The target is a bacterial HEPN domain-containing protein.

Target sequence: MAYSDRFVSTDDLVSHLQPVVTALVDESLKSKYAGFLAVNAVTVYELAIKDIFNEFANKKNSVFGFFAEKYFAQINGRIVLKDLKGQHVKSFGNKYLEKFEKKLQKREKAVLTTLRKDVRSCYSNLIICRHKYVHAGAPTLSFNEVVENYRIGKEVIHSLYEAMQR

Starting binder sequence: MERQVRAFLALHDDELDRIFASNEYDPEGLATLEQLLEAFFAQHGIEDPDKRLRAWALFALYFMEAIEDVEEEARGGVPKRKARR

Computed backbone of the complex, before any changes:
Amino acid sequence: MAYSDRFVSTDDLVSHLQPVVTALVDESLKSKYAGFLAVNAVTVYELAIKDIFNEFANKKNSVFGFFAEKYFAQINGRIVLKDLKGQHVKSFGNKYLEKFEKKLQKREKAVLTTLRKDVRSCYSNLIICRHKYVHAGAPTLSFNEVVENYRIGKEVIHSLYEAMQR
Amino acid sequence: MERQVRAFLALHDDELDRIFASNEYDPEGLATLEQLLEAFFAQHGIEDPDKRLRAWALFALYFMEAIEDVEEEARGGVPKRKARR
Repeated sequence: MAYSDRFVSTDDLVSHLQPVVTALVDESLKSKYAGFLAVNAVTVYELAIKDIFNEFANKKNSVFGFFAEKYFAQINGRIVLKDLKGQHVKSFGNKYLEKFEKKLQKREKAVLTTLRKDVRSCYSNLIICRHKYVHAGAPTLSFNEVVENYRIGKEVIHSLYEAMQR
Repeated sequence: MERQVRAFLALHDDELDRIFASNEYDPEGLATLEQLLEAFFAQHGIEDPDKRLRAWALFALYFMEAIEDVEEEARGGVPKRKARR
């Protein structure tokens, strides 16, 4: 299963919900749809990140791969960029942290040039939105902002995959 | 914590080398890796989940070095763990 297969469920959800939310006039209900989408989006990010690490670890060594899989199954919710870099990528060595930084910077420059958006901010704002919705019922992004941040924030995960290929 | 993890795992290098020399399914090897982690927790009184997560990361780093060292020895090179001694 490719890590990008995880995005299909959220991409389908966006396609289904977009016309529903567009037709709504109730701002409270629009906000609940934004929160629901943010929860689903962060969940598929978590699953994709786990798939990338598990594929890498299993390719390095089978026993190590099983050890890593059992561990990553238990670390849900720890994908803010600080933890992704400093805890998870670094656990495979500084080489991979350096590769991740380089791949991410390249994608950041491209997105800033073409869309005038900051990849790191979109990734972080999506996670914050999910957090605020879950803990306070108050998502920090509109539905359209969640969709946009989800789509742009994927570049963090694509950068991770490219870094973890060798 | 990193010095403690490295000192602990260095005592088991021969076992790690044996485990990582094979790329086949090895449930006994997996159990050994898990037992080493639990033994480290017990020896150092680590119960806090955040500290356990950090210890896991340091174990993974050491295991990556062990895997690379086995690969390097297979190529006739000098393993990193031995080069640091």

All structures and binding outcomes described here come from prediction rather than measurement.

## Step 1: Positions 24, 50 and 53

If E24P, D50F and L53F were made in the starting binder, our first reference, binding would probably be severely compromised. In the reference, D50 forms a salt bridge with target R78, and L53 rests against target I75, R78 and Q87. Phenylalanine cannot preserve that charge pairing, but the variant has no reliably modelled placement, and no single swap can be blamed.

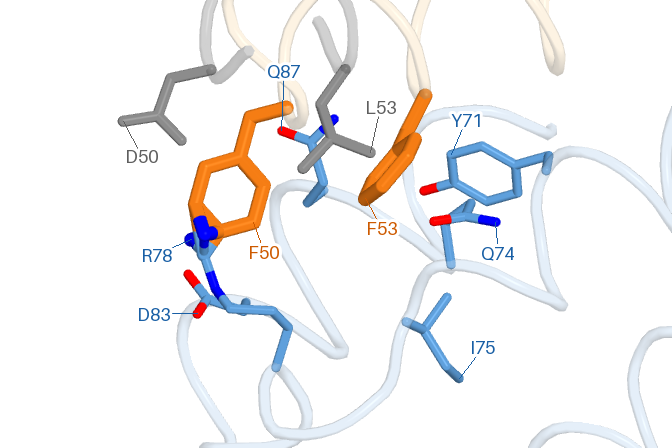
Binder swaps L53F and D50F near target I75, R78 and Q87, with old side chains gray, new ones orange and target residues blue. In every panel, a dashed line is a polar contact in that particular model; some don't hold up in repeat predictions, and the text doesn't count them.

## Step 2: Position 25

Relative to the reference, Y25M leaves the predicted association about the same and is not kept. Methionine lies against target F66 as tyrosine does, suggesting that this loop contact does not require a ring.

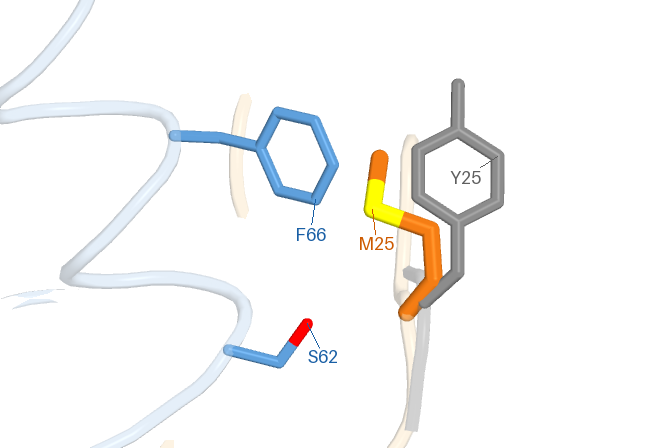
Y25M beside target S62 and F66.

## Step 3: Positions 24, 56 and 63

Against the reference, the E24V, W56H and F63L variant wins on predicted affinity and becomes the new reference. In the binder's third helix, W56 lies against target F67, A68, Y71 and F72. The smaller, polar histidine contacts target F67, K70 and Y71, adding hydrogen bonds to the F67 backbone and Q74. Binder L63 retains target F64 and F67, while position 24 remains peripheral. The hydrogen bonds plausibly help, although the credit belongs to the set.

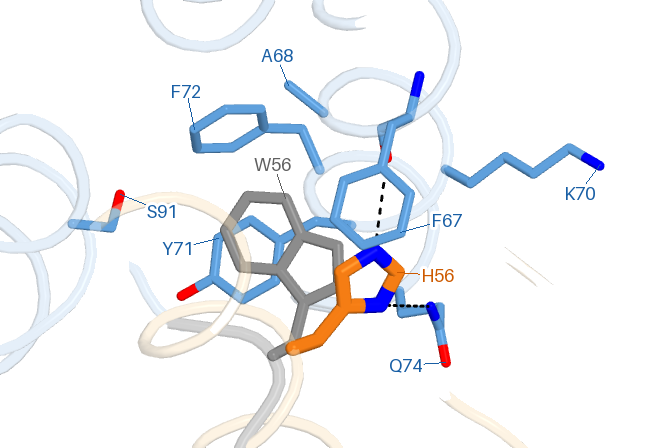
W56H among target F67, K70, Y71 and Q74.

## Step 4: Positions 33, 50 and 53

With L33A, D50Q and L53I, binding would probably be much weaker. Binder A33 still reaches target F67, but neutral Q50 only grazes R78, and I53 loses I75 and R78. Loosening the hold around this target arginine is a likely, though unisolated, cause.

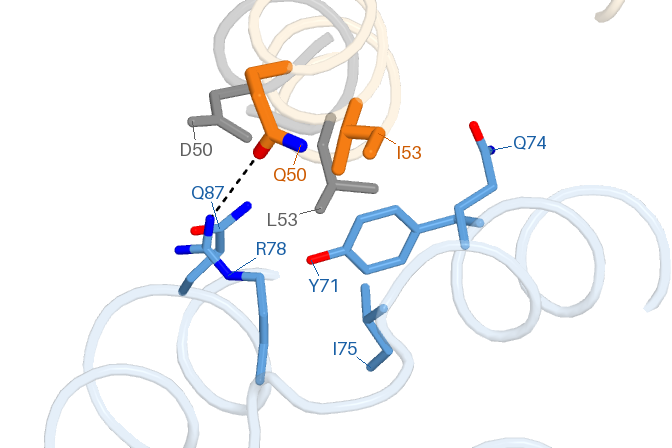
L53I and D50Q near target Y71, Q74, I75 and R78.

## Step 5: Position 59

Relative to the reference, F59I greatly weakens the predicted association. Isoleucine still touches target F67, but binder H56 loses its hydrogen bond to that residue's backbone and its contact with target K70. The phenylalanine ring may help seat the third helix.

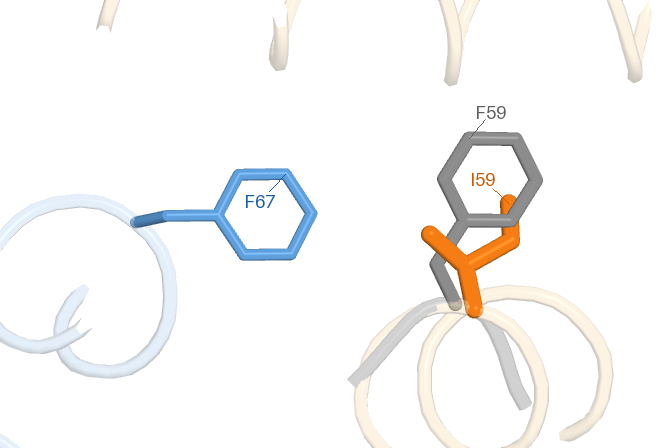
F59I beside target F67.

## Step 6: Position 26

Against the reference, the D26V variant loses heavily on predicted affinity and cannot be placed on the target with confidence. Binder D26 only brushes target V63, so direct contact explains little. Aspartate may instead stabilize the loop leading into the second helix.

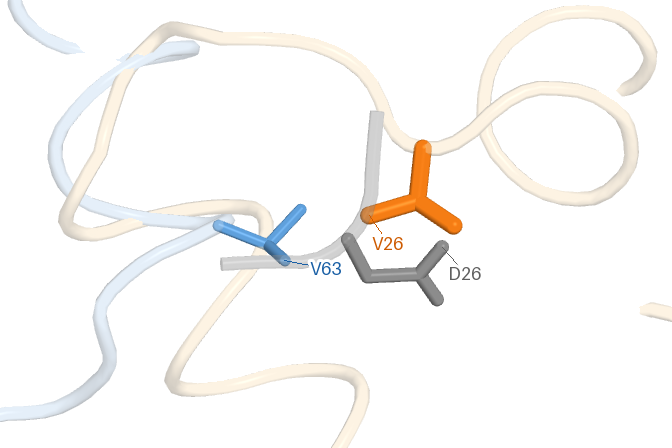
D26V near target V63, with the variant laid onto the reference pose.

## Step 7: Position 20

If F20R were made, binding would probably suffer greatly. F20, in the binder's first helix, rests on target N61 and F64, whereas arginine scarcely reaches N61. Binder A60 and L63 also lose aromatic partners. New polar contacts with target K60 and Y96 form elsewhere, but apparently cannot replace the hydrophobic packing.

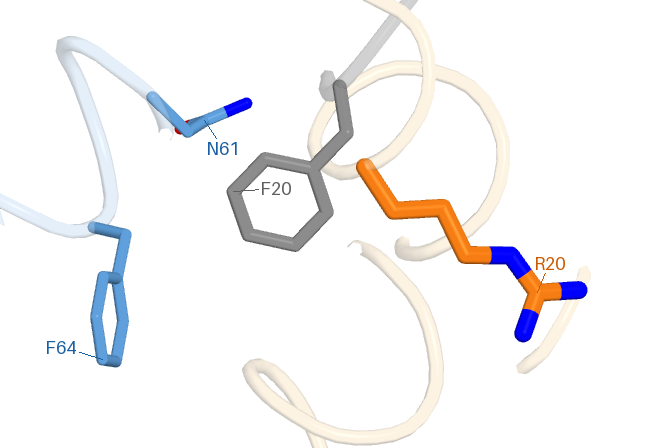
F20R beside target N61 and F64.

## Step 8: Positions 24, 42 and 56

Relative to the reference, V24E, A42E and H56F weaken the predicted association. Binder positions 24 and 42 have little or no target contact either way. Phenylalanine at 56 preserves the packing on target F67, K70 and Y71 but cannot make histidine's hydrogen bonds, the likeliest explanation among these swaps.

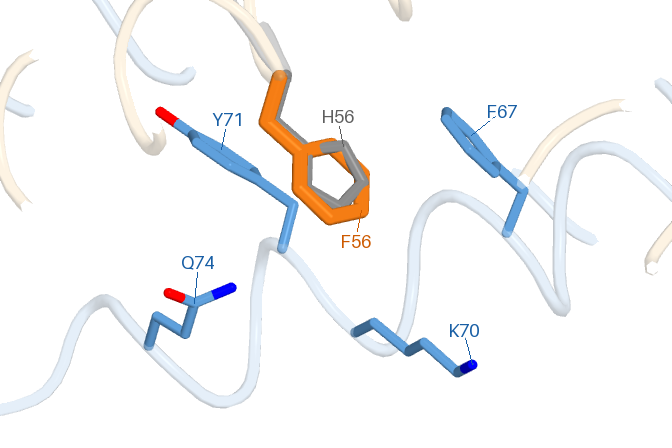
H56F among target F67, K70, Y71 and Q74.

## Step 9: Positions 25, 30 and 34

Against the reference, the Y25F, L30W and E34W variant falls far behind on predicted affinity, yielding no dependable complex. In the reference, binder Y25 and L30 cover target F66, L30 also meets F67, and E34 pairs with K70. The tryptophans remove that charge pairing and may crowd the second helix against the target.

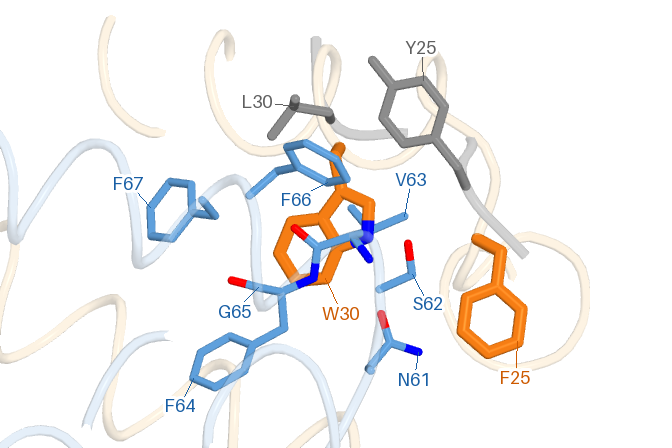
L30W and Y25F near target F66 and F67, with the variant laid onto the reference pose.

## Step 10: Position 64

If M64F were made, binding would probably be compromised. Binder M64 nestles among target F56, K60, F64 and F92. The ring keeps these partners and adds Y96, yet binder A60 loses touch with target F64. Flexible methionine may fit this site without displacing its neighbors.

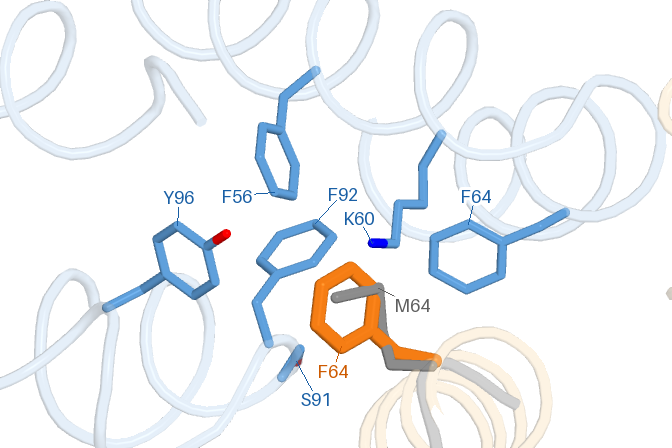
M64F among target F56, K60, F64, F92 and Y96.

## Step 11: Position 23

Relative to the reference, N23D weakens the predicted association. Both side chains hydrogen bond to the backbone of target S62, and the variant's loop gains further bonds to that serine. The contacts therefore do not explain the decline.

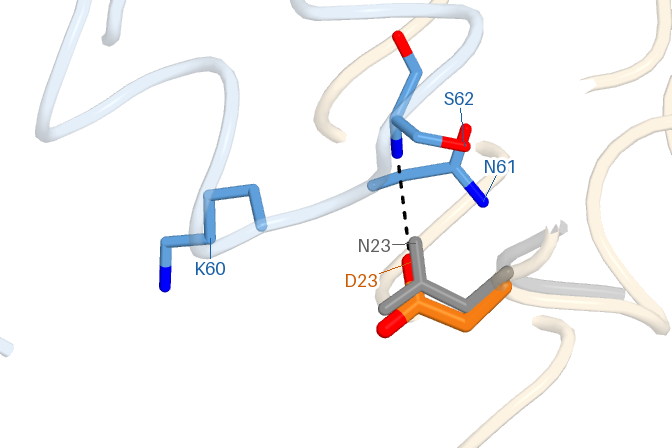
N23D beside target K60, N61 and S62.

## Step 12: Position 26

Against the reference, the D26S variant loses by a wide margin on predicted affinity. Serine makes no lasting target contact, and binder S22 loses its backbone hydrogen bond to target N61. Together with D26V, this suggests that the loop depends on aspartate itself, since a small polar residue is also insufficient.

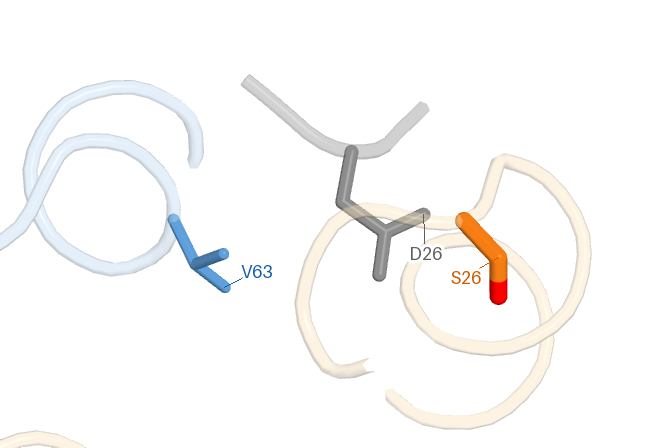
D26S near target V63.

## Step 13: Positions 30, 33 and 37

If L30Y, L33M and L37I were made, binding would probably weaken. All these second-helix leucines contact target F67. Binder M33 keeps that contact, but Y30 trades it for target V63, and I37 almost loses it. Binder Y25 also leaves target F66. Poorer coverage of these rings may account for the result.

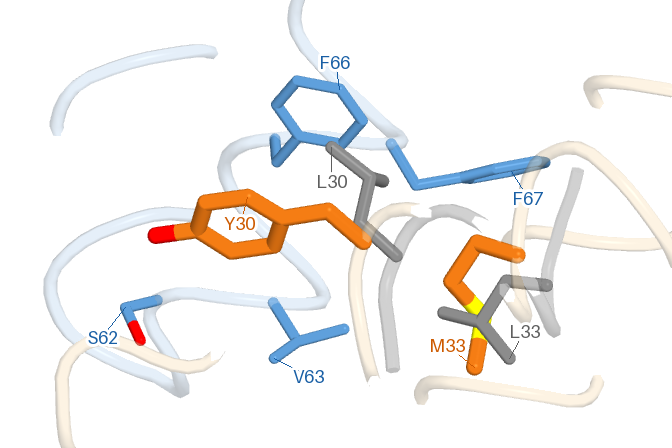
L30Y and L33M near target V63, F66 and F67.

## Step 14: Positions 23, 26 and 67

Relative to the reference, N23Q, D26I and I67T sharply weaken the predicted association, leaving the binder's placement uncertain. The swaps alter the loop's hydrogen bond partner for target S62 and put a smaller, polar residue where I67 meets target N61 and F64. Given the earlier results, losing D26 could suffice.

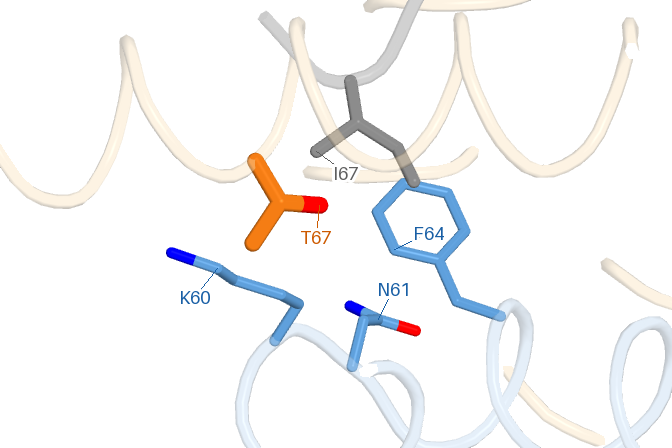
I67T near target K60, N61 and F64.

## Step 15: Position 60

Against the reference, the A60M variant wins on predicted affinity and is carried forward as the reference. Alanine touches only target F64. Methionine extends from the third helix to reach target F67, A68, Y71, F72, S91 and F92 as well, apparently filling a largely aromatic hollow. Binder H56 loses its hydrogen bond to target Q74, so that bond seems dispensable here.

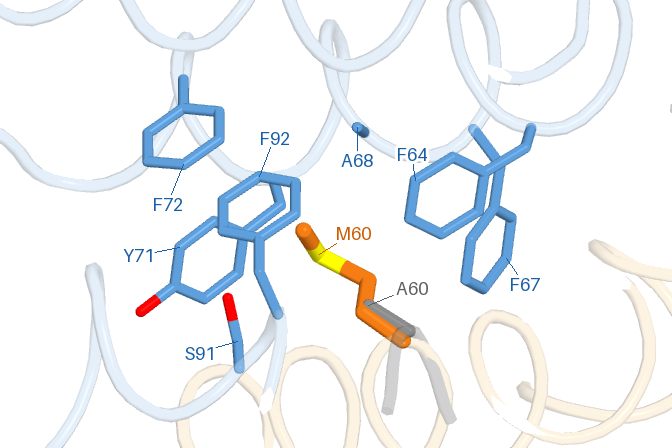
A60M among target F64, F67, A68, Y71, F72, S91 and F92.

## Step 16: Positions 34, 61 and 63

If E34Q, L61Q and L63F were made, binding would probably be little changed, and the reference stands. Binder E34, now only a marginal contact, gives way to a glutamine resting on target F67. Position 61 keeps its hydrogen bond to target S91, which joins backbone atoms and so can survive a side chain change. Either residue at binder position 63 covers target F64 and F67.

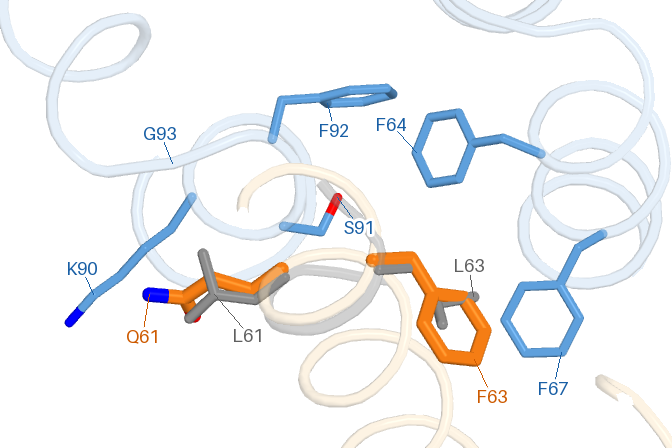
L61Q and L63F near target F64, F67 and S91.

## Step 17: Positions 19, 20 and 67

Relative to the reference, I19D, F20M and I67E greatly weaken the predicted association, and no trustworthy binding arrangement emerges. In the reference, binder I19 covers target V63, F20 meets N61, and I67 meets N61 and F64. Burying carboxylates where the isoleucines sit is probably costly, though the swaps are not separated.

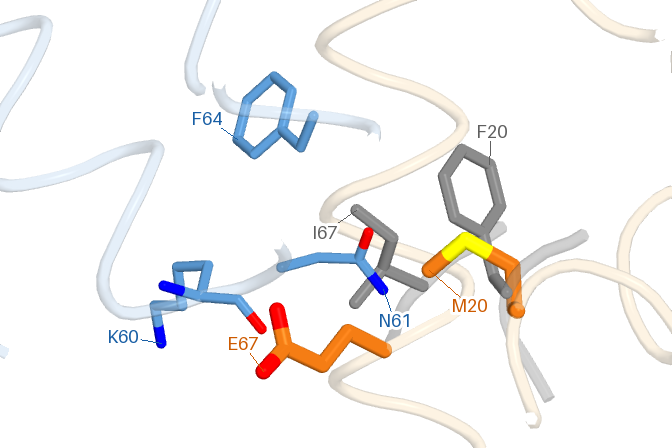
I67E and F20M near target K60, N61 and F64.

## What the target favors

The best design carries E24V, W56H, F63L and A60M. It has a confidently modelled interface and is predicted to bind far better than the start.

Final binder sequence: MERQVRAFLALHDDELDRIFASNVYDPEGLATLEQLLEAFFAQHGIEDPDKRLRAHALFMLYLMEAIEDVEEEARGGVPKRKARR

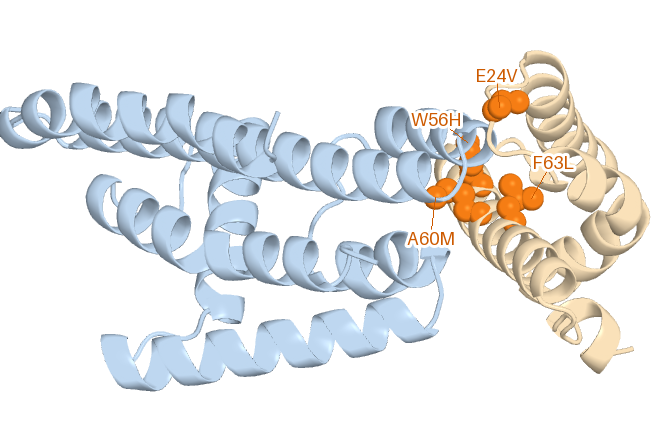
The final complex, with the target pale blue, the binder pale orange and side chains that differ from the start as orange spheres.

The predictions favor close hydrophobic coverage of the target's aromatic surface, centered on F64 and F67. Single swaps support methionine at binder positions 60 and 64, where flexibility seems useful, and phenylalanine at 20 and 59. Aspartate at 26 and asparagine at 23 are also preferred, in the loop beside target N61 to V63.

Grouped swaps more tentatively favor histidine at binder position 56 for the target F67 backbone, aspartate at 50 for target R78, leucines at 30, 33, 37 and 53, and isoleucines at 19 and 67. Binder positions 25, 61 and 63 appear more tolerant.

The models argue against placing charges on the hydrophobic face, adding bulky rings where slimmer side chains already fit, and replacing binder D26 merely because it makes little contact with the target.